A methionine, the very first residue of its chain, marks one end of the binding site on the PTS transporter subunit EIIB from Fusobacterium. The helix that follows is rich in phenylalanine, and further helices add aliphatic, acidic and basic side chains. The binder is a helical miniprotein of 78 residues. All structures and outcomes here are computational predictions, untested by experiment.

Target sequence: MKFFKNLFSKLNTEKNLDLDTVGDDMLLVIAKEYIEALGGKENIKNIYSCSTRLRVCLKENKIEKDKLIEKGAKKIIDLDDFNYQIVIGEKAIKLEENINRYLR

Starting binder: NEEEEEEELEKELIKAYKKLKKLEEKELEKEFKKVVKVLDKYSDKQLSRAFERIRKKDPKLYFEVFIYLLDLFFKFFQ

The predicted pose of the binder on its target:
């Protein structure tokens, strides 16, 4: 489907992705990329947002931090081997909503 | 006119979702590729607007339709 190909092409060619400027369709694609960078659906114990951050608990320590940064995360905070905070900015709540709808 | 085409595309997206969701794995790839051929006749702008029409009416259905089609795209087109 060329629509999805074009969304992924746009996402992959932007060097400094700014989540504040992306549309709703792109933010759904980014949510899928975040799930993969967190080790997949089965690896996410829970994820929720707190204002500007995602708080995530993983089953296994399979986090691809560089990919999260490439897809608009500002910073990754290690709480321990399985617990992380991902600094997003104002889109954190909508990104969390997208991720959790996908996990269901 | 453009508005009528976008309304028809909105209905086609929902119809495709409902049809594909009922299919067994053996038929799913074949039928999804047929849906893709139809949807590829439309511009990215038309598709974006059709998804937006679903989202404004039913945000939950929008997520279900979009995520399901995106998952099939990953599954069959890598």
């Amino acid at each position: 489907m060329k629509f999805f190909k074009n969304l992924f092409s746009k996402l992959n060619t932007e060097k400094n992705l700014d989540l504040d400027t992306v549309g709703d369709d792109m933010l759904l694609v980014i949510a899928k990329e975040y799930i993969e960078a967190l080790g997949g659906k089965e690896n996410i114990k829970n994820i929720y947002s707190c204002s500007t951050r995602l708080r995530v608990c993983l089953k296994e320590n399979k986090i691809e931090k560089d990919k999260l940064i490439e897809k608009g995360a500002k910073k990754i905070i290690d709480l321990d081997d399985f617990n992380y905070q991902i600094v997003i900015g104002e889109k954190a709540i909508k990104l969390e909503e997208n991720i959790n709808r996908y996990l269901r | 006119n453009e508005e009528e085409e976008e309304e028809e595309l909105e209905k086609e997206l929902i119809k495709a979702y409902k049809k594909l969701k009922k299919l067994e794995e053996k038929e799913l790839e074949k039928e999804f590729k047929k849906v893709v051929k139809v949807l590829d006749k439309y511009s990215d702008k038309q598709l974006s607007r059709a998804f937006e029409r679903i989202r404004k009416k039913d945000p939950k259905l929008y997520f279900e339709v979009f995520i399901y089609l995106l998952d099939l795209f990953f599954k069959f087109f890598q």

The binder's second and third helices meet the target's N-terminal residues, while its fourth runs across target Phe4, Phe8, Leu28 and Arg101. Each design is made from, and compared with, the best so far, called the template.

Once Leu69Phe+Leu70Val is introduced, binding is expected to decrease relative to the template. Both leucines rest on target Phe4, and Leu70 also reaches Phe8 and Val29. The variant has no reliable modelled pose. Enlarging one side chain while shortening its neighbor may spoil the fit, though either change could be responsible.

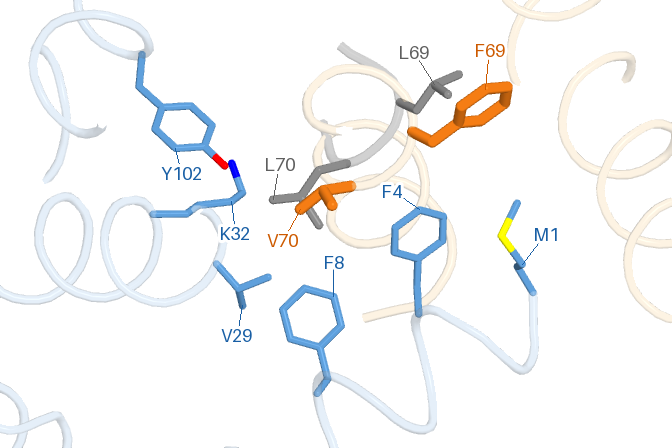
Leu69Phe+Leu70Val near target Phe4, Phe8 and Val29, with old side chains gray, new ones orange and target residues blue. Here and below, any dashes link polar atoms that lie close in one sampled model; the discussion ignores those that don't recur across predictions.

Phe66Leu appears, in the prediction, to compromise binding severely. The binder's ring lies among target Phe3, Phe4, Asp25 and Leu28, and with leucine no convincing complex emerges. Leucine is also hydrophobic, so the inference is that this position needs the size or flat face of the ring.

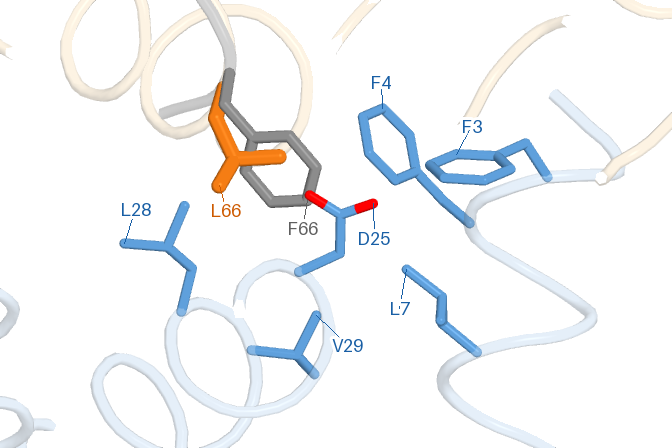
Phe66Leu, laid onto the template's pose, among target Phe3, Phe4, Asp25 and Leu28.

As far as predicted binding goes, Asp44Asn+Phe63Leu is detrimental. Binder Asp44 touches target Phe3 and hydrogen-bonds to Asn6, while Phe63 lies against target Leu28 and Arg101. The variant's placement is uncertain, and this design alone cannot separate the lost charge from the lost ring.

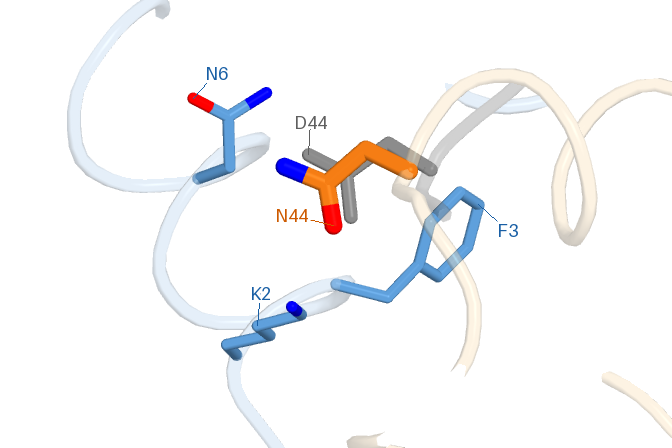
Asp44Asn beside target Lys2, Phe3 and Asn6.

With Asp44Glu+Tyr62Glu+Phe73Met, the binder's modelled hold on the target loosens. Besides the contacts of Asp44, the mutations involve Tyr62, which hydrogen-bonds to target Asp25, and Phe73, which covers target Met1, Phe4, Lys5 and Phe8. No dependable pose results. A glutamate facing Asp25 could be repelled, but the binder also gives up two rings.

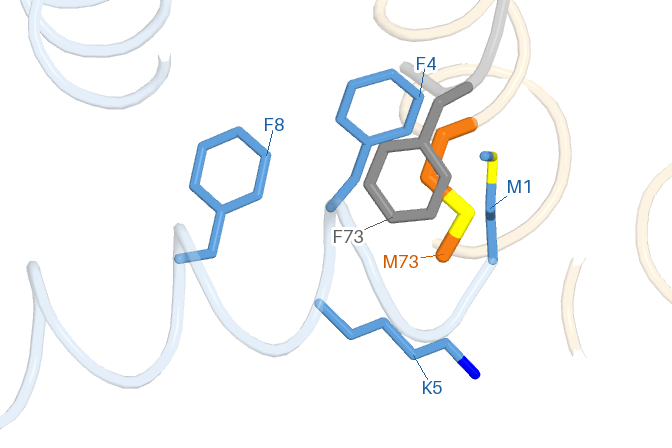
Phe73Met beside target Met1, Phe4, Lys5 and Phe8.

Introduce Phe77Tyr and the prediction shows no real shift in binding. Either ring, in the binder's tail, only grazes target Met1, so the hydroxyl probably has little to act on. Binder Asp40 gains a contact with Met1, but the template stays as it is.

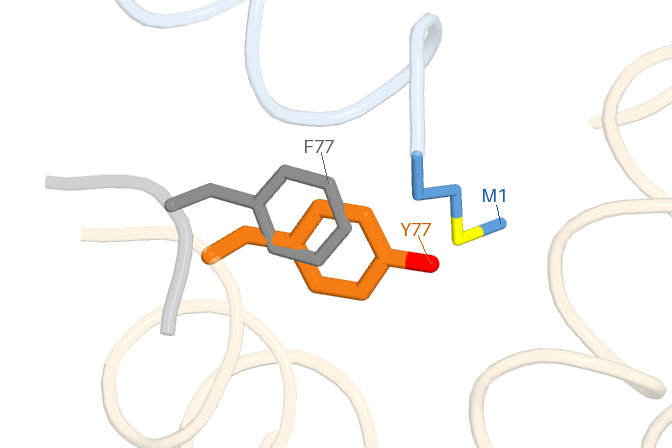
Phe77Tyr near target Met1.

The Asp71Tyr variant's predicted engagement with the target fades sharply. Binder Asp71 forms a salt bridge with target Lys32, and the tyrosine variant finds no well-defined pose. Losing the charge pair is a plausible cause, perhaps compounded by the bulk of the ring.

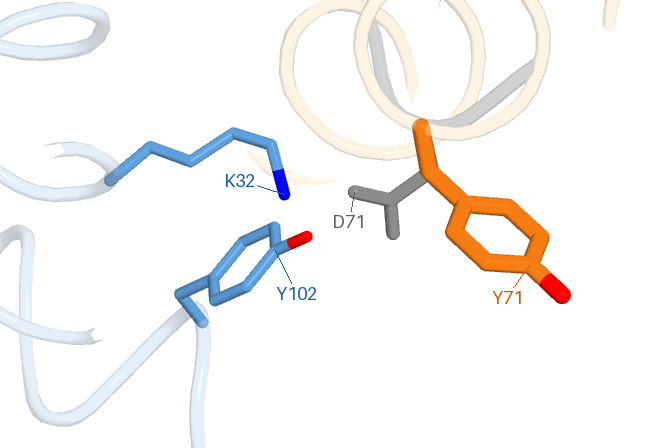
Asp71Tyr, superimposed on the template's pose, near target Lys32 and Tyr102.

With Asp44Asn+Glu64Asp+Phe73Tyr in place, binding is expected to increase. Asn44 stays against target Phe3 and Asn6, but hydrogen-bonds to the Phe3 backbone instead of Asn6. Asp64 brushes target Arg101, where glutamate had no steady contact. Tyr73 keeps target Met1, Phe4 and Phe8 while releasing Lys5, and binder Asp40 loses its packing against target Lys2. No one mutation can be credited, and all three enter the template.

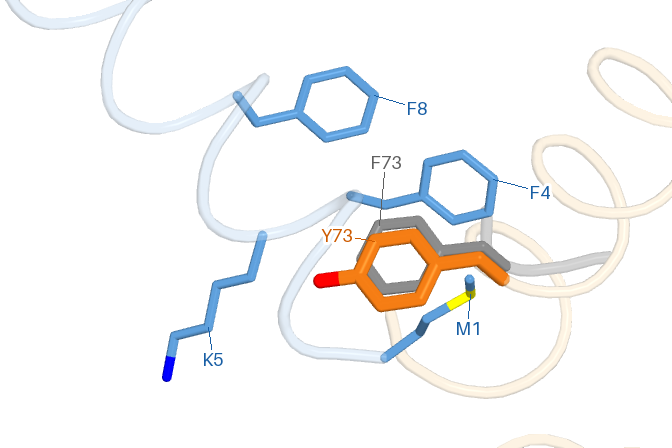
Phe73Tyr beside target Met1, Phe4, Lys5 and Phe8.

Leu70Arg appears to weaken computed binding greatly. In the template, Leu70 nestles among target Phe4, Phe8, Val29 and Lys32; with arginine, the binder cannot be placed with confidence. A long, positive side chain probably suits neither the nonpolar surroundings nor the neighboring lysine.

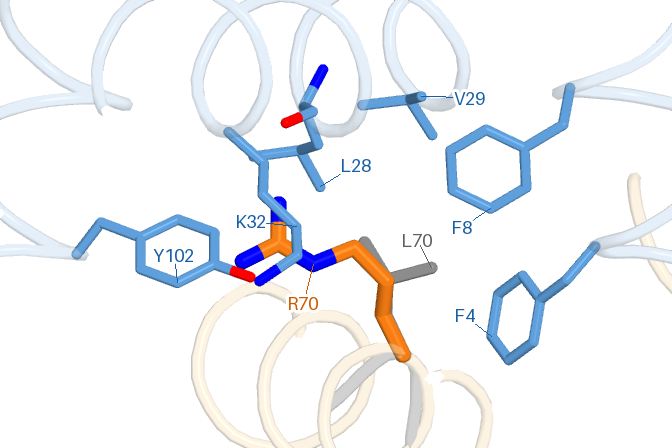
Leu70Arg, overlaid on the template's pose, among target Phe4, Phe8, Val29 and Lys32.

For predicted binding, Tyr62Trp+Leu69Asn is highly detrimental. Tryptophan lacks the hydroxyl that binder Tyr62 can offer target Asp25, and asparagine puts a polar amide where Leu69 meets target Phe4. The pose becomes unreliable, and either mutation might account for that.

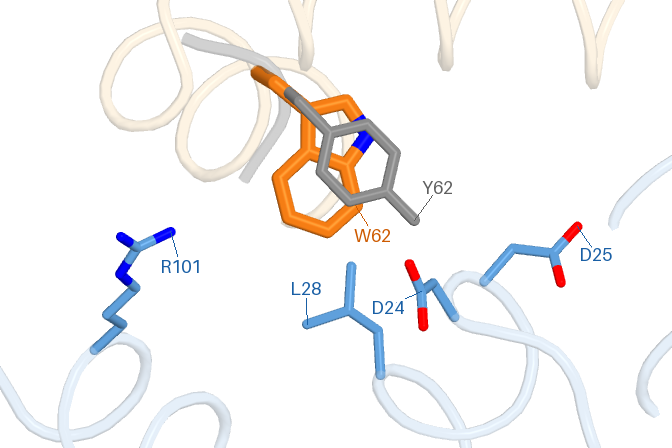
Tyr62Trp near target Asp24, Asp25 and Leu28.

With Leu47Met, the modelled hold on the target tightens. Leucine touches target Met1 and Phe3, methionine only Phe3. Binder Asp40 regains its packing against target Lys2, while Asn44 loses its bond to the Phe3 backbone. A flexible methionine may settle better against the ring, but the contacts do not explain the gain. Met47 joins the template.

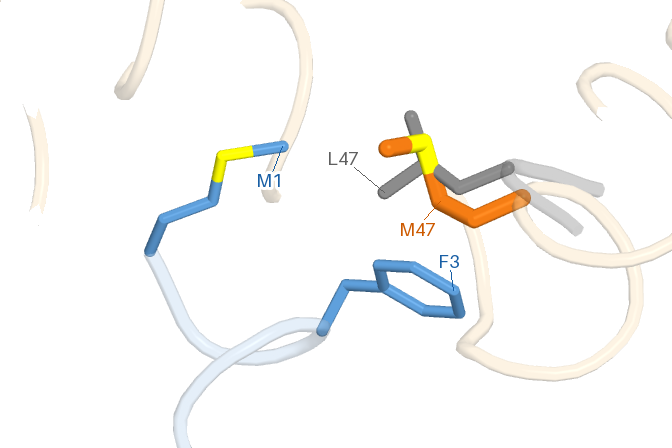
Leu47Met beside target Met1 and Phe3.

Introduce Lys60Glu and the result is a large improvement in predicted binding. The binder's lysine only skims target Arg101, whereas glutamate forms salt bridges with both Arg101 and Arg104. The reversal presumably turns repulsion into attraction. Binder Ile67 and Leu70 also pick up contacts with target Arg101 and Lys32 respectively, although Tyr62 loses a bond to the backbone of target Asp25. Glu60 is carried forward.

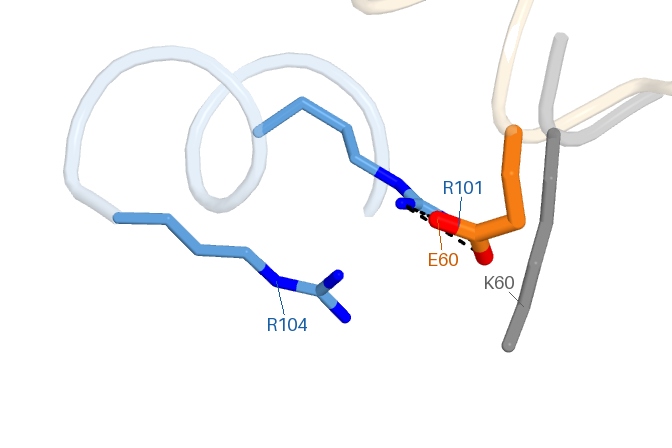
Lys60Glu facing target Arg101 and Arg104.

The Phe66Tyr variant's engagement is predicted to fade steeply. Binder Phe66 now contacts target Phe4, Asp25, Leu28 and Val29. Tyrosine keeps Phe4 and Leu28 and adds Phe3, but loses the other two, and binder Glu60 parts from target Arg104. New contacts by binder Leu70 and Tyr73 do not compensate. The pocket seems to have little tolerance for an added hydroxyl.

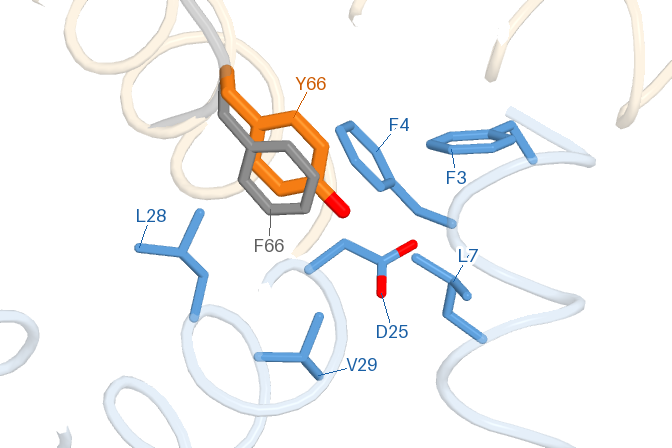
Phe66Tyr among target Phe3, Phe4, Asp25, Leu28 and Val29.

Once Asn44Asp restores the original residue, binding is expected to stay about level. Both side chains touch target Phe3 and Asn6, and aspartate recovers the hydrogen bond to Asn6, with small contact changes at binder Asp40 and Tyr73. This suggests that the earlier designs containing Asp44Asn owed their outcomes mainly to the accompanying mutations. The template keeps Asn44.

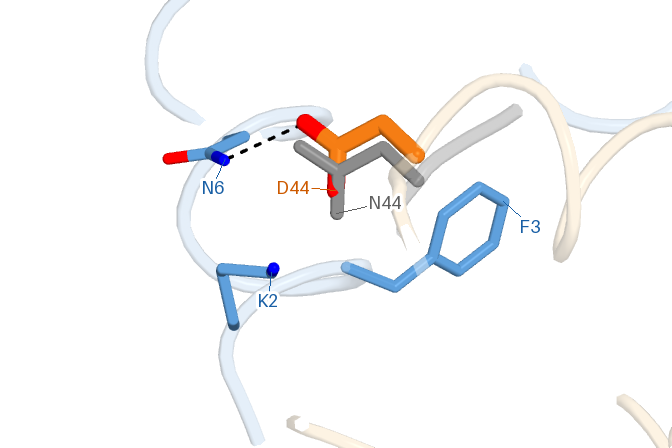
Asn44Asp beside target Lys2, Phe3 and Asn6.

Phe66His appears to undermine modelled binding badly. Histidine still meets target Phe4 and Leu28 and even hydrogen-bonds to Asp25, but no longer reaches Val29. Binder Tyr73 gains target Lys5. Taken with leucine and tyrosine, the result implies that position 66 needs a full-sized, wholly nonpolar ring more than a hydrogen bond.

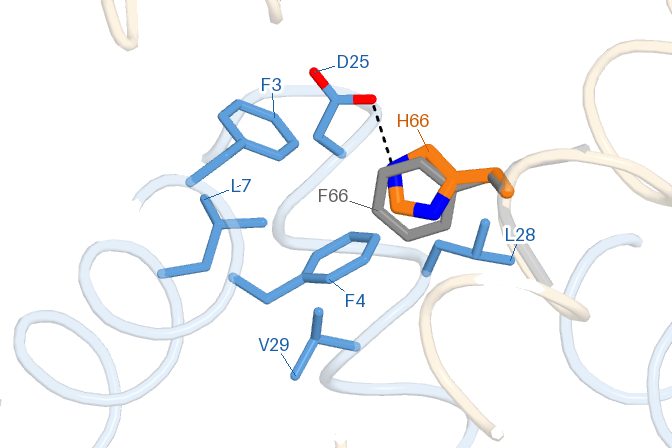
Phe66His among target Phe4, Asp25, Leu28 and Val29.

Where predicted binding is concerned, Phe63Lys+Phe74Leu is beneficial. Lys63 gives up target Leu28, stays against Arg101 and adds a hydrogen bond to Asn98. Leu74 preserves the ring's contacts with target Phe8 and Lys32. Binder Glu60 loses its bridge to target Arg104 but gains packing and a backbone hydrogen bond with Arg101, while Tyr62 gains target Asp24 and Leu70 releases Lys32. The polar contacts may explain the benefit, though neither mutation is tested alone. Both enter the template.

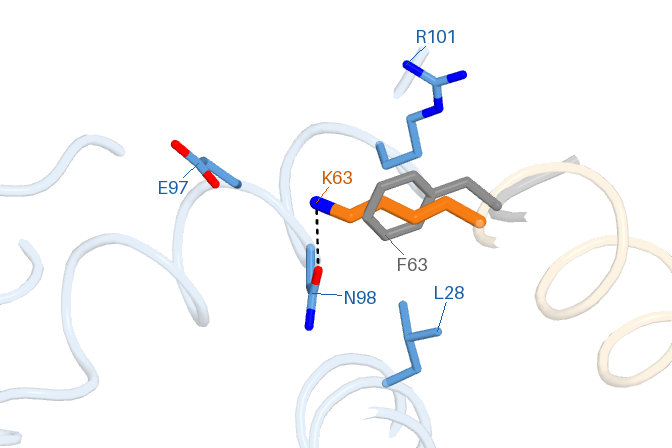
Phe63Lys near target Leu28, Glu97, Asn98 and Arg101.

With Lys41Ser+Glu60Lys+Asp64Lys, the computed hold loosens drastically. Binder position 41 makes no steady contact with either side chain. Glu60 and Asp64 both form salt bridges to target Arg101 in the template, and the lysines replacing them scarcely reach it. Binder Lys63 also leaves Arg101, pairing with target Glu97. The charge reversals are the likely cause, in keeping with the effect of Lys60Glu alone.

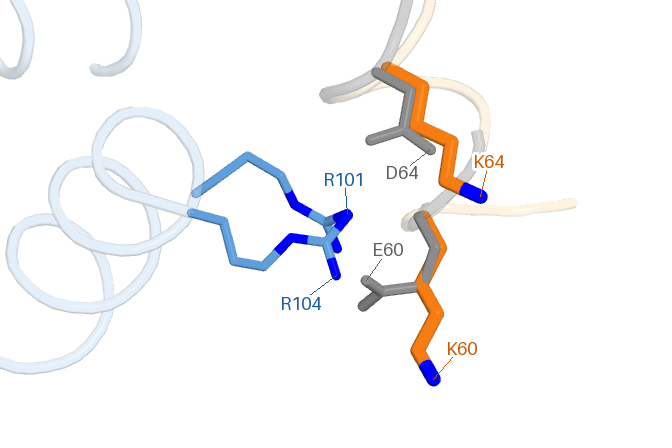
Glu60Lys+Asp64Lys facing target Arg101 and Arg104.

The best design overall carries Asp44Asn+Leu47Met+Lys60Glu+Phe63Lys+Glu64Asp+Phe73Tyr+Phe74Leu. Its interface is modelled with confidence, and it is predicted to bind far better than the starting binder.

Final binder: NEEEEEEELEKELIKAYKKLKKLEEKELEKEFKKVVKVLDKYSNKQMSRAFERIRKKDPELYKDVFIYLLDLYLKFFQ

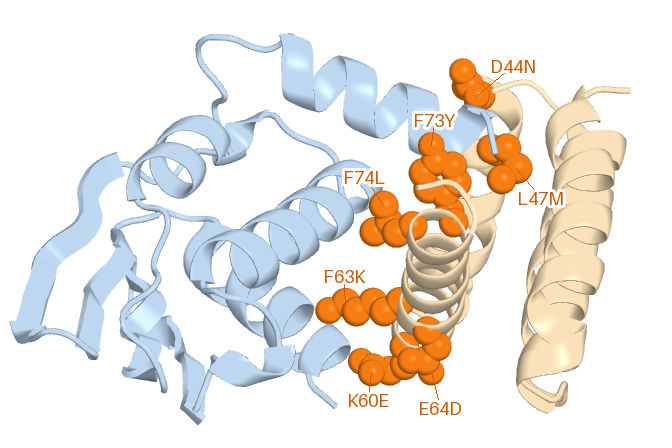
The whole final complex, with the target pale blue, the binder pale orange and side chains that differ from the start as orange spheres.

The predictions favor a nonpolar core with matched charges around it. At its center, binder position 66 is best as phenylalanine, against target Phe3, Phe4, Leu7, Leu28 and Val29. Leucines at binder positions 69, 70 and 74 and Tyr73 cover target Phe4 and Phe8, while Met47 and Phe51 meet target Phe3. Binder Tyr62 bonds to target Asp25, although it and Leu69 are only ever changed alongside other residues.

At the rim, the predictions favor acids on the binder opposite the target's basic residues: Glu60 above all, along with Asp64, for Arg101, and Asp71 for Lys32. Lysine is accommodated at binder position 63, where it reaches target Asn98. Binder position 44 accepts aspartate or asparagine, and position 77 phenylalanine or tyrosine. The changes expected to cost binding are a smaller or more polar side chain at 66, arginine at 70, a ring in place of the acid at 71, and lysines replacing the acids that face target Arg101.